Q: The site on serine/threonine-protein kinase BSK from Brassica mixes greasy, aromatic helix faces with charged and polar side chains. How does a binder cover the former without stranding the latter? Here are the starting sequences.

Target: MNLCRRKNKSTDSFEEWMEEVKDIQEVRKHGDQAFLEQDFETAIHCYSQFIDSRRTVYPSVYARRSLCYLFCNQPDRALYDGMIAQEVFPDWPTAFYLQSVALYIQIKYDHLILLIL

Starting 89-residue minibinder: ESELEKIKEILKEIGEKLQKKSKKQEPKLKKKLKEKISEVKKISEDDDDDEEDKEEKEEEMEELAEFIYDRKAILDDNWPEYFEKIIDK

Here is the predicted structure of the unmutated complex.
Amino acid sequence: MNLCRRKNKSTDSFEEWMEEVKDIQEVRKHGDQAFLEQDFETAIHCYSQFIDSRRTVYPSVYARRSLCYLFCNQPDRALYDGMIAQEVFPDWPTAFYLQSVALYIQIKYDHLILLIL
Amino acid sequence: ESELEKIKEILKEIGEKLQKKSKKQEPKLKKKLKEKISEVKKISEDDDDDEEDKEEKEEEMEELAEFIYDRKAILDDNWPEYFEKIIDK
């Protein structure tokens, strides 16, 4: 056993390693499942746990949490997470677009508030 | 309002341009992902059983695994469908 797994070297050791890597990502997978069920509050909680448990910033998780905040009508928080994702991965157009959508939602609700007044 | 509708249309146009840019970038992301997977394969072929080296390798493999999953998620998500649902709500 020559890695983080206690297995003999075999012809398929890389594929076995990838399966074990899936298990390491279990907290994130719980968030992904909640997201698919449209339970965005639970998804936000799971993604926040993942983020807080890591020293490295992973832009996909911030982008997913940003998206959850948009579905929950929290565009300020979605904007912040989109900014972090873009800072870490500047070549990723989705992070820019998350911010653009968040700003649009902010403007939309500011207009609705003014109409009520 | 007419101004809000104009902003929404601009946003949709920007989204289409960004989707096209994202598709042009996919080969570069897939190449970087293949390079990281190859790095993992090199590490896994090392027969060094020294206890200190095993712990260091385990940490490096975990970091590579997290990077690989992050980039796969970036490649695999259906972002345009999600954005359409938010904008057209």

A: That is the problem each candidate faces against the baseline, the best design so far. The structures and outcomes here are computed predictions, with no binding measurements behind them.

Q: In the binder's first helix, Leu4 rests on target Tyr104 and Lys108; Glu51, in the second, has no steady partner. Is L4P with E51K a predicted upgrade for binding?

A: Yes, it's a predicted upgrade, and both substitutions enter the baseline. Pro4 meets target His111, while Lys51 makes no lasting contact. Proline often suits the start of a helix, which may help, though neither change is isolated.

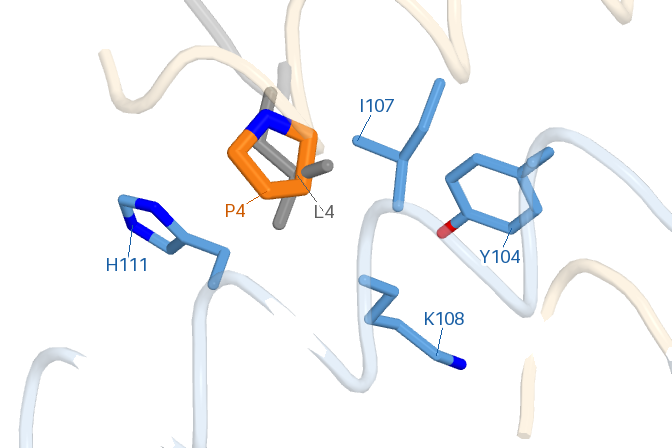
L4P beside target Tyr104, Lys108 and His111, with the old side chain gray, the new one orange and target residues blue. In every panel, a dashed line is a polar contact in that particular model; a bond that most other predictions lack is treated as absent in the text.

Q: The binder's terminal Lys89 grazes target Leu70, Phe71 and Lys108; its Glu56 and Glu81 lack steady partners. Do E56A, E81K and K89R make the modelled association less stable?

A: No, it is predicted to become more stable, and all three carry forward. Arg89 hydrogen-bonds to the backbone of target Leu70 and Phe71, and its own backbone bonds to target Lys108. Arginine's forked tip plausibly suits those carbonyls, although Ala56 and Lys81 could contribute without touching the target.

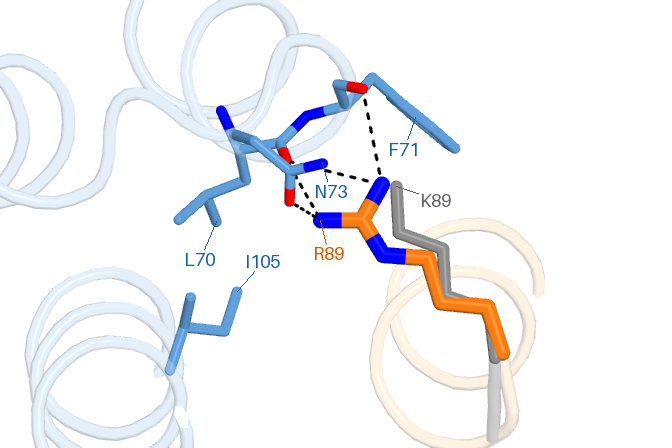
K89R with target Leu70, Phe71, Asn73 and Ile105.

Q: In the binder's second helix, Asp70 hydrogen-bonds to target Ser60 beside Tyr58 and Pro59, and Ile74 touches target Phe89 and Trp92. Its third-helix Ile86 covers target Leu70 and Phe71. True or false: D70E, I74M and I86V would cost binding.

A: True, much predicted binding is lost. All three keep their partners and Glu70 adds a salt bridge to target Arg28, but the first helix loses contact with target Asp91 and Pro93. The smaller valine may also fill its patch less well.

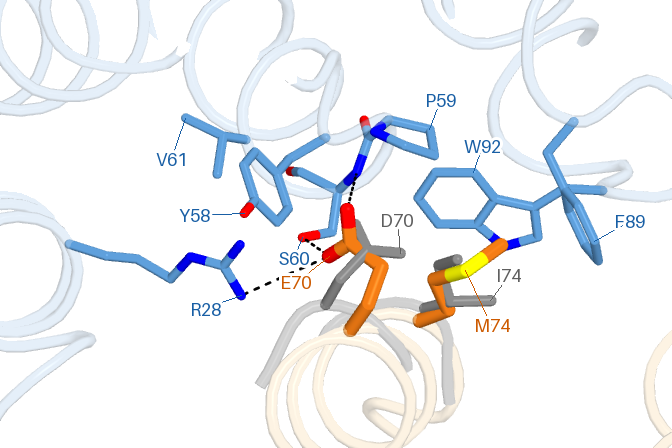
D70E and I74M with target Arg28, Ser60, Phe89 and Trp92.

Q: Binder Gly15 brushes target Tyr97, Lys21 lies on target Pro93, and Tyr82 on target Phe35 and Leu67. Are G15W, K21A and Y82V an upgrade?

A: No, they're a large predicted downgrade. Trp15 settles against Tyr97, but Ala21 loses Pro93, and Val82 trades Phe35 for target Phe71. The shortened side chains probably lack the necessary reach.

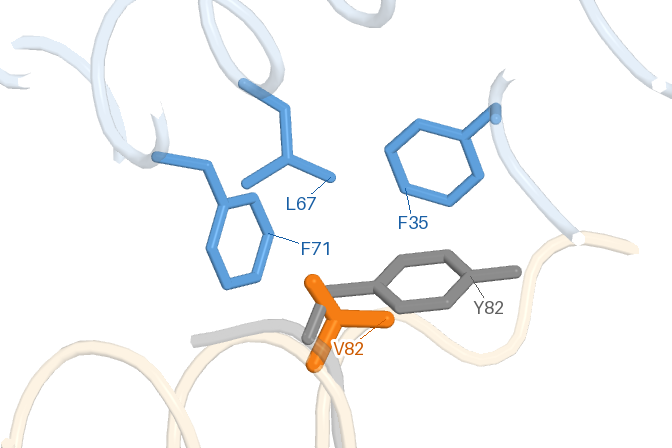
Y82V with target Phe35, Leu67 and Phe71.

Q: Binder Trp79, in the third helix, sits among target Ala63, Arg64, Leu67, Trp92 and Thr94. Does W79F, together with I74M beside target Phe89 and Trp92, make the association less stable?

A: Yes, far less stable in the prediction. Met74 adds target Ser60, while Phe79 loses Arg64. A single ring may underfill this pocket, though the methionine could share the blame.

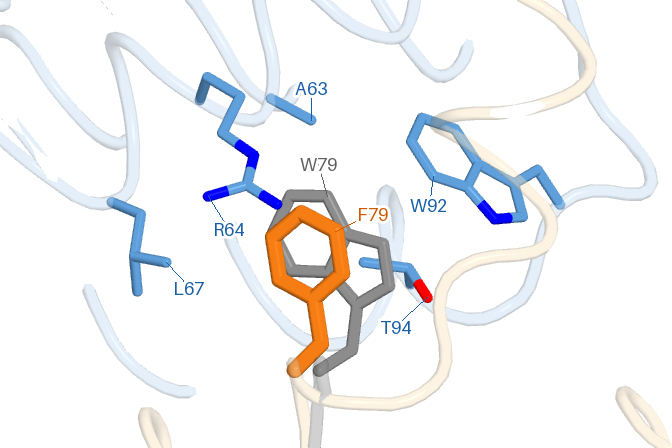
W79F with target Ala63, Arg64, Leu67, Trp92 and Thr94.

Q: Binder Glu66 forms a salt bridge with target Arg54 and a hydrogen bond with Tyr58. Binder Ile74 lies on target Phe89 and Trp92, and Lys54 has no steady partner. True or false: K54Q, E66R and I74T would cost binding.

A: True, the predicted loss is large, and no reliable bound arrangement emerges. Plausibly, Arg66 repels the target's arginine and threonine is too small and polar for the aromatic patch.

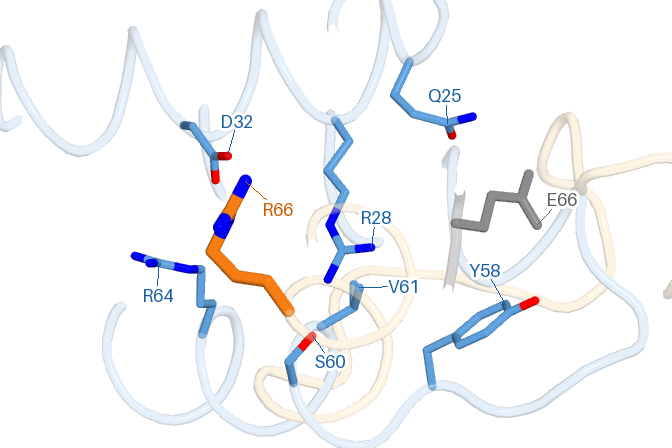
E66R laid onto the earlier design's pose, with target Arg28, Tyr58 and Arg64.

Q: Binder Gly15 just reaches target Tyr97, and Leu75, in the second helix, has no steady partner. Is G15A with L75Y an upgrade?

A: No, it's a steep predicted downgrade. Ala15 presses on Tyr97 and Tyr75 finds no partner, while the first helix loses contacts with target Pro93, Phe96 and Val101. Both alanine and tryptophan at 15 accompany slippage here, so glycine may permit a closer approach, though neither is tested alone.

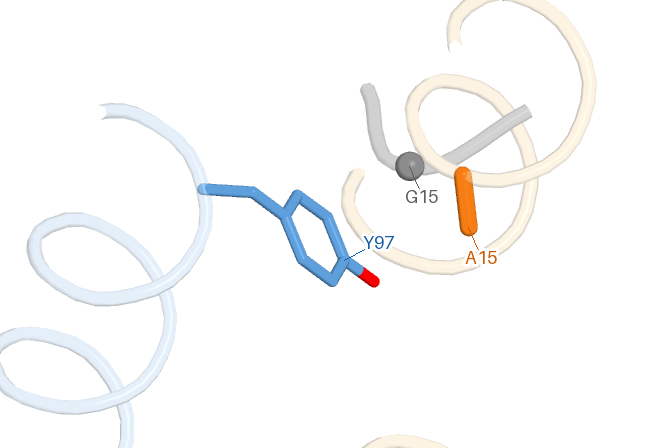
G15A with target Tyr97.

Q: Binder Pro4 touches target Lys108 and His111, and Tyr69 lies along target Gln25 and Arg28. Binder Phe83 nestles among target Thr94, Tyr97, Leu98 and Val101. Do P4D, Y69W and F83Y make the association less stable?

A: Yes, the predicted association is much less stable. The binder shifts: Asp4 bonds to target Tyr104 and Lys108, but Trp69 only skims Arg28 and Tyr83 loses its steady contacts. The largely greasy pocket may not accommodate a hydroxyl.

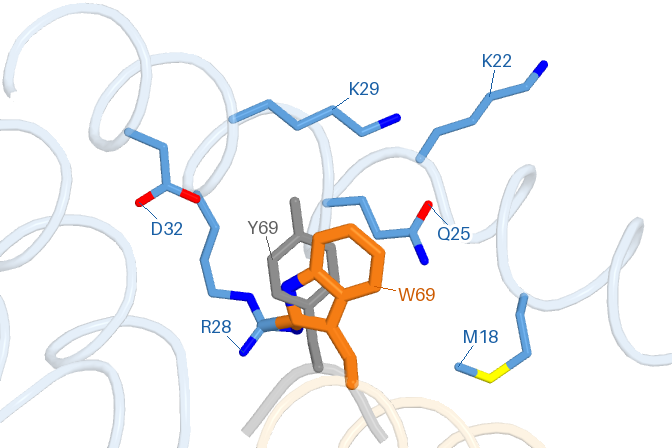
Y69W with target Lys22, Gln25, Arg28 and Asp32.

Q: Binder Ala65 sits against target Val21, and Ile87, late in the third helix, against target Tyr97 and Val101. True or false: A65V and I87P would cost binding.

A: True, predicted binding falls sharply, with no trustworthy placement. Valine may crowd a close fit, and proline probably disrupts the helix's last turn.

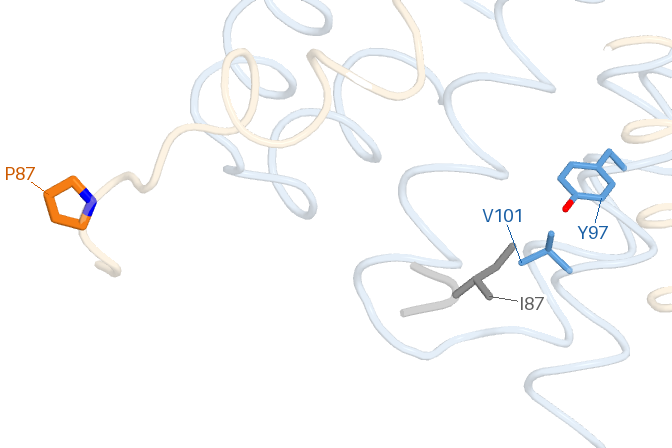
I87P laid onto the earlier design's pose, with target Tyr97 and Val101.

Q: Binder Tyr69 contacts target Gln25 and Arg28, Phe83 fills the pocket by target Leu98, and Ile86 covers target Leu70 and Phe71. Are Y69F, F83H and I86M an upgrade?

A: No, they're a major predicted downgrade, and the binder's position becomes uncertain. Histidine, like tyrosine, brings polarity to the Phe83 pocket. That is a reasonable suspect, but losing Tyr69's hydroxyl or Ile86's branched shape could also matter.

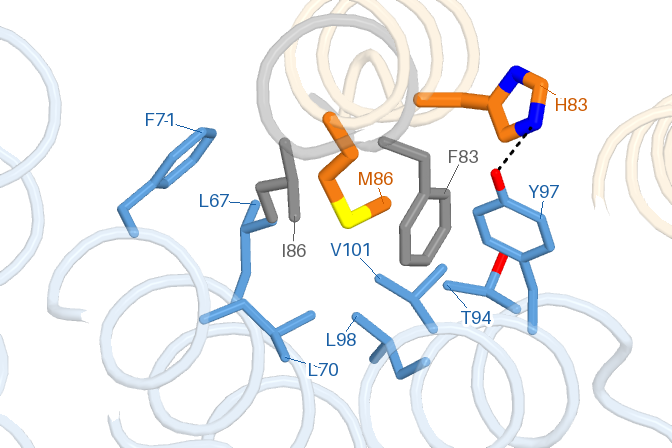
I86M and F83H with target Leu70, Phe71, Tyr97, Leu98 and Val101.

Q: Take D70E and I74M alone, replacing the binder residues that meet target Ser60 and the Phe89–Trp92 patch. Is the association less stable?

A: Yes, it is predicted to be less stable, though less severely than with I86V included, which suggests Ile86 matters. Glu70 again reaches target Arg28 and Met74 adds target Pro59, but binder Glu66 loses its hydrogen bond to target Tyr58, and Trp79 loses target Arg64. Longer side chains may unsettle their neighbours.

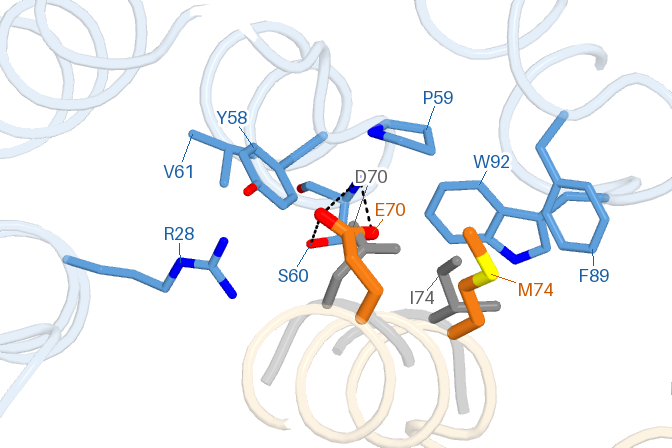
D70E and I74M with target Arg28, Tyr58, Pro59, Ser60, Phe89 and Trp92.

Q: Binder Leu11, in the first helix, fits among target Tyr97, Ser100, Val101 and Tyr104, its backbone bonding to Tyr97. Binder Leu29 touches target Phe89, and Asp70 bonds to target Ser60. True or false: L11W, L29M and D70A would cost binding.

A: True, the computed loss is heavy, leaving no dependable pose. Tryptophan may be too bulky for leucine's slot, and alanine cannot make aspartate's side-chain hydrogen bonds.

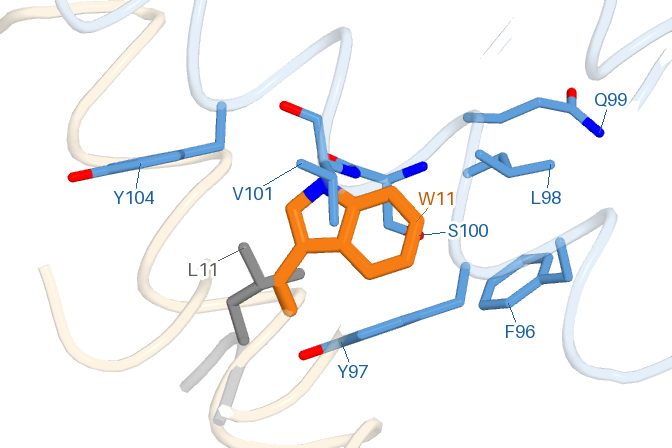
L11W laid onto the earlier design's pose, with target Tyr97, Ser100, Val101 and Tyr104.

Q: Binder Ser22 grazes target Pro93, Tyr69 lies on target Gln25 and Arg28, and Ala73 skirts target Arg28, Ser60 and Arg64. Are S22F, Y69E and A73H an upgrade?

A: No, they're a large predicted downgrade. Phe22 meets target Trp92 and Pro93, and His73 meets Arg28, but Glu69 hardly reaches Gln25. Binder Lys21 and Gln25 leave Pro93, so the added bulk may displace existing contacts.

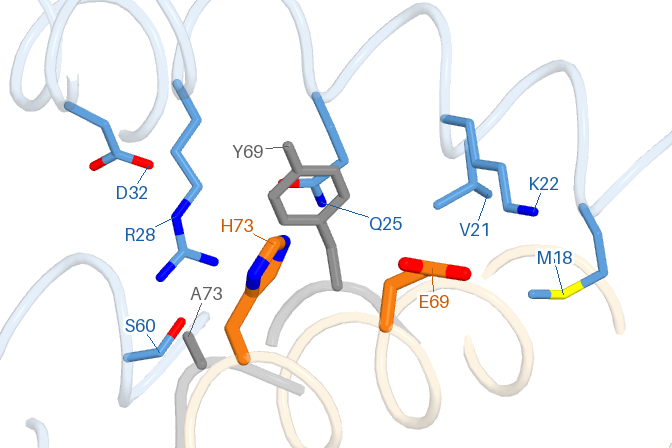
Y69E and A73H with target Gln25, Arg28 and Ser60.

Q: Binder Glu59 and Leu75, both in the second helix, have no steady target partners. Do E59K and L75Y make the association less stable?

A: Yes, much less stable, as modelled. Neither gains a partner, yet the first helix loses target Asp91 and Pro93. Direct contacts don't explain this. Both L75Y candidates lose binder Lys21's contact with Pro93, hinting that Leu75 supports the binder's own fold.

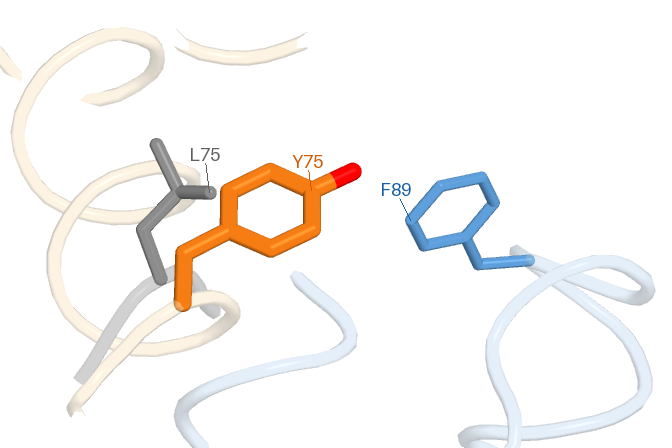
L75Y with target Phe89.

Q: Binder Leu11 occupies the slot between target Tyr97 and Tyr104, and Ala73 lightly touches target Arg28, Ser60 and Arg64. True or false: L11N and A73Q would cost binding.

A: True, much predicted binding is lost, and the placement is unreliable. Asparagine probably puts a polar amide where leucine's shape and greasiness fit, while glutamine, like histidine, may crowd position 73.

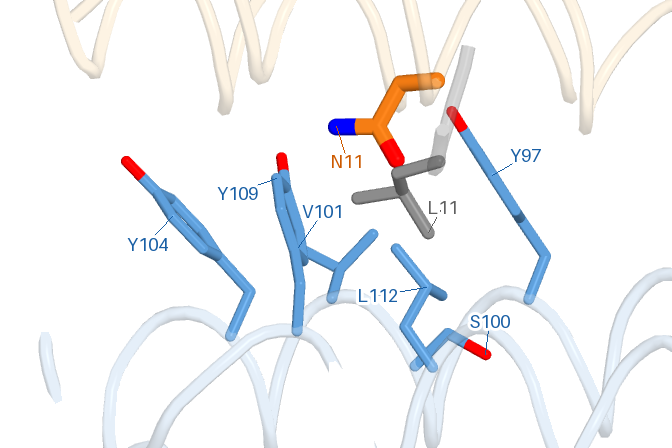
L11N with target Tyr97, Ser100, Val101 and Tyr104.

Q: Binder Glu45, in the first helix, brushes target Lys7; Lys72, in the second, has no steady partner. Is E45L with K72L an upgrade?

A: No, it's a severe predicted downgrade, without a credible bound arrangement. Such sparse contacts don't explain it, though exchanging charges for leucines might disturb the binder's fold.

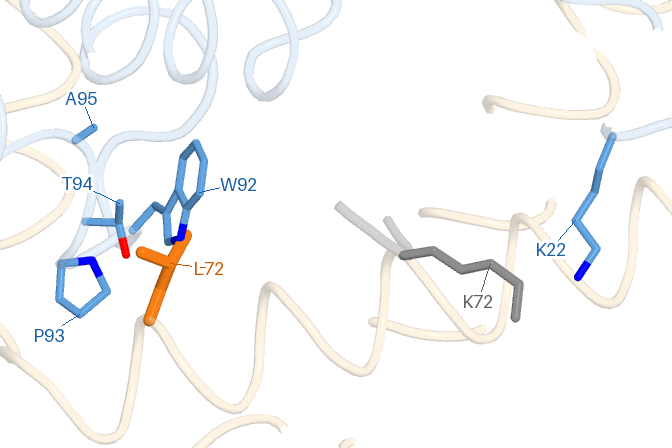
K72L laid onto the earlier design's pose, with target Lys22, Trp92 and Pro93.

Q: Which design is best overall?

A: The second candidate, carrying L4P, E51K, E56A, E81K and K89R. It is predicted to bind better than the start, with a confidently modelled interface.

Final sequence: ESEPEKIKEILKEIGEKLQKKSKKQEPKLKKKLKEKISEVKKISEDDDDDKEDKEAKEEEMEELAEFIYDRKAILDDNWPKYFEKIIDR

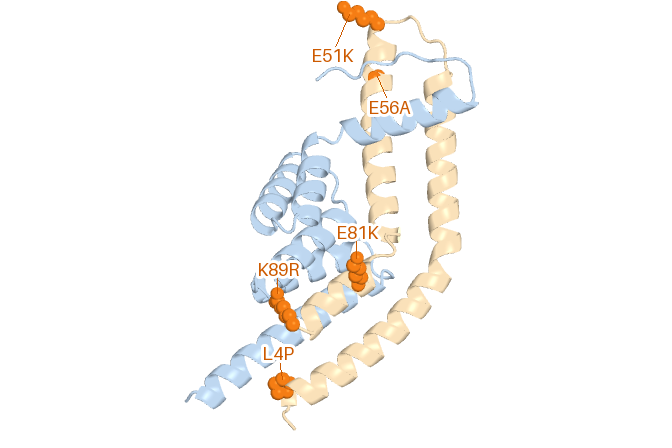
The whole final complex, with the target pale blue, the binder pale orange and side chains differing from the start as orange spheres.

Q: What does this target want from a binder?

A: The predictions favor closely fitted hydrophobic side chains: binder Leu11 and Phe83 around target Tyr97 and Val101, Trp79 between target Leu67 and Trp92, Tyr82 on target Phe35, Ile74 on target Phe89, and Ile86 on target Leu70 and Phe71.

For polar partners, they favor binder Asp70 at target Ser60, Glu66 at target Arg54 and Tyr58, and Arg89 at the backbone of target Leu70 and Phe71, with Tyr69 lying along target Gln25 and Arg28.

Since substitutions come in groups, individual preferences remain inferences. The predictions argue against polarity at binder positions 11 and 83, extra bulk at 11, 15, 65, 73 and 75, smaller side chains at 79, 82 and 86, a positive charge at 66, and new contacts gained at the expense of established ones.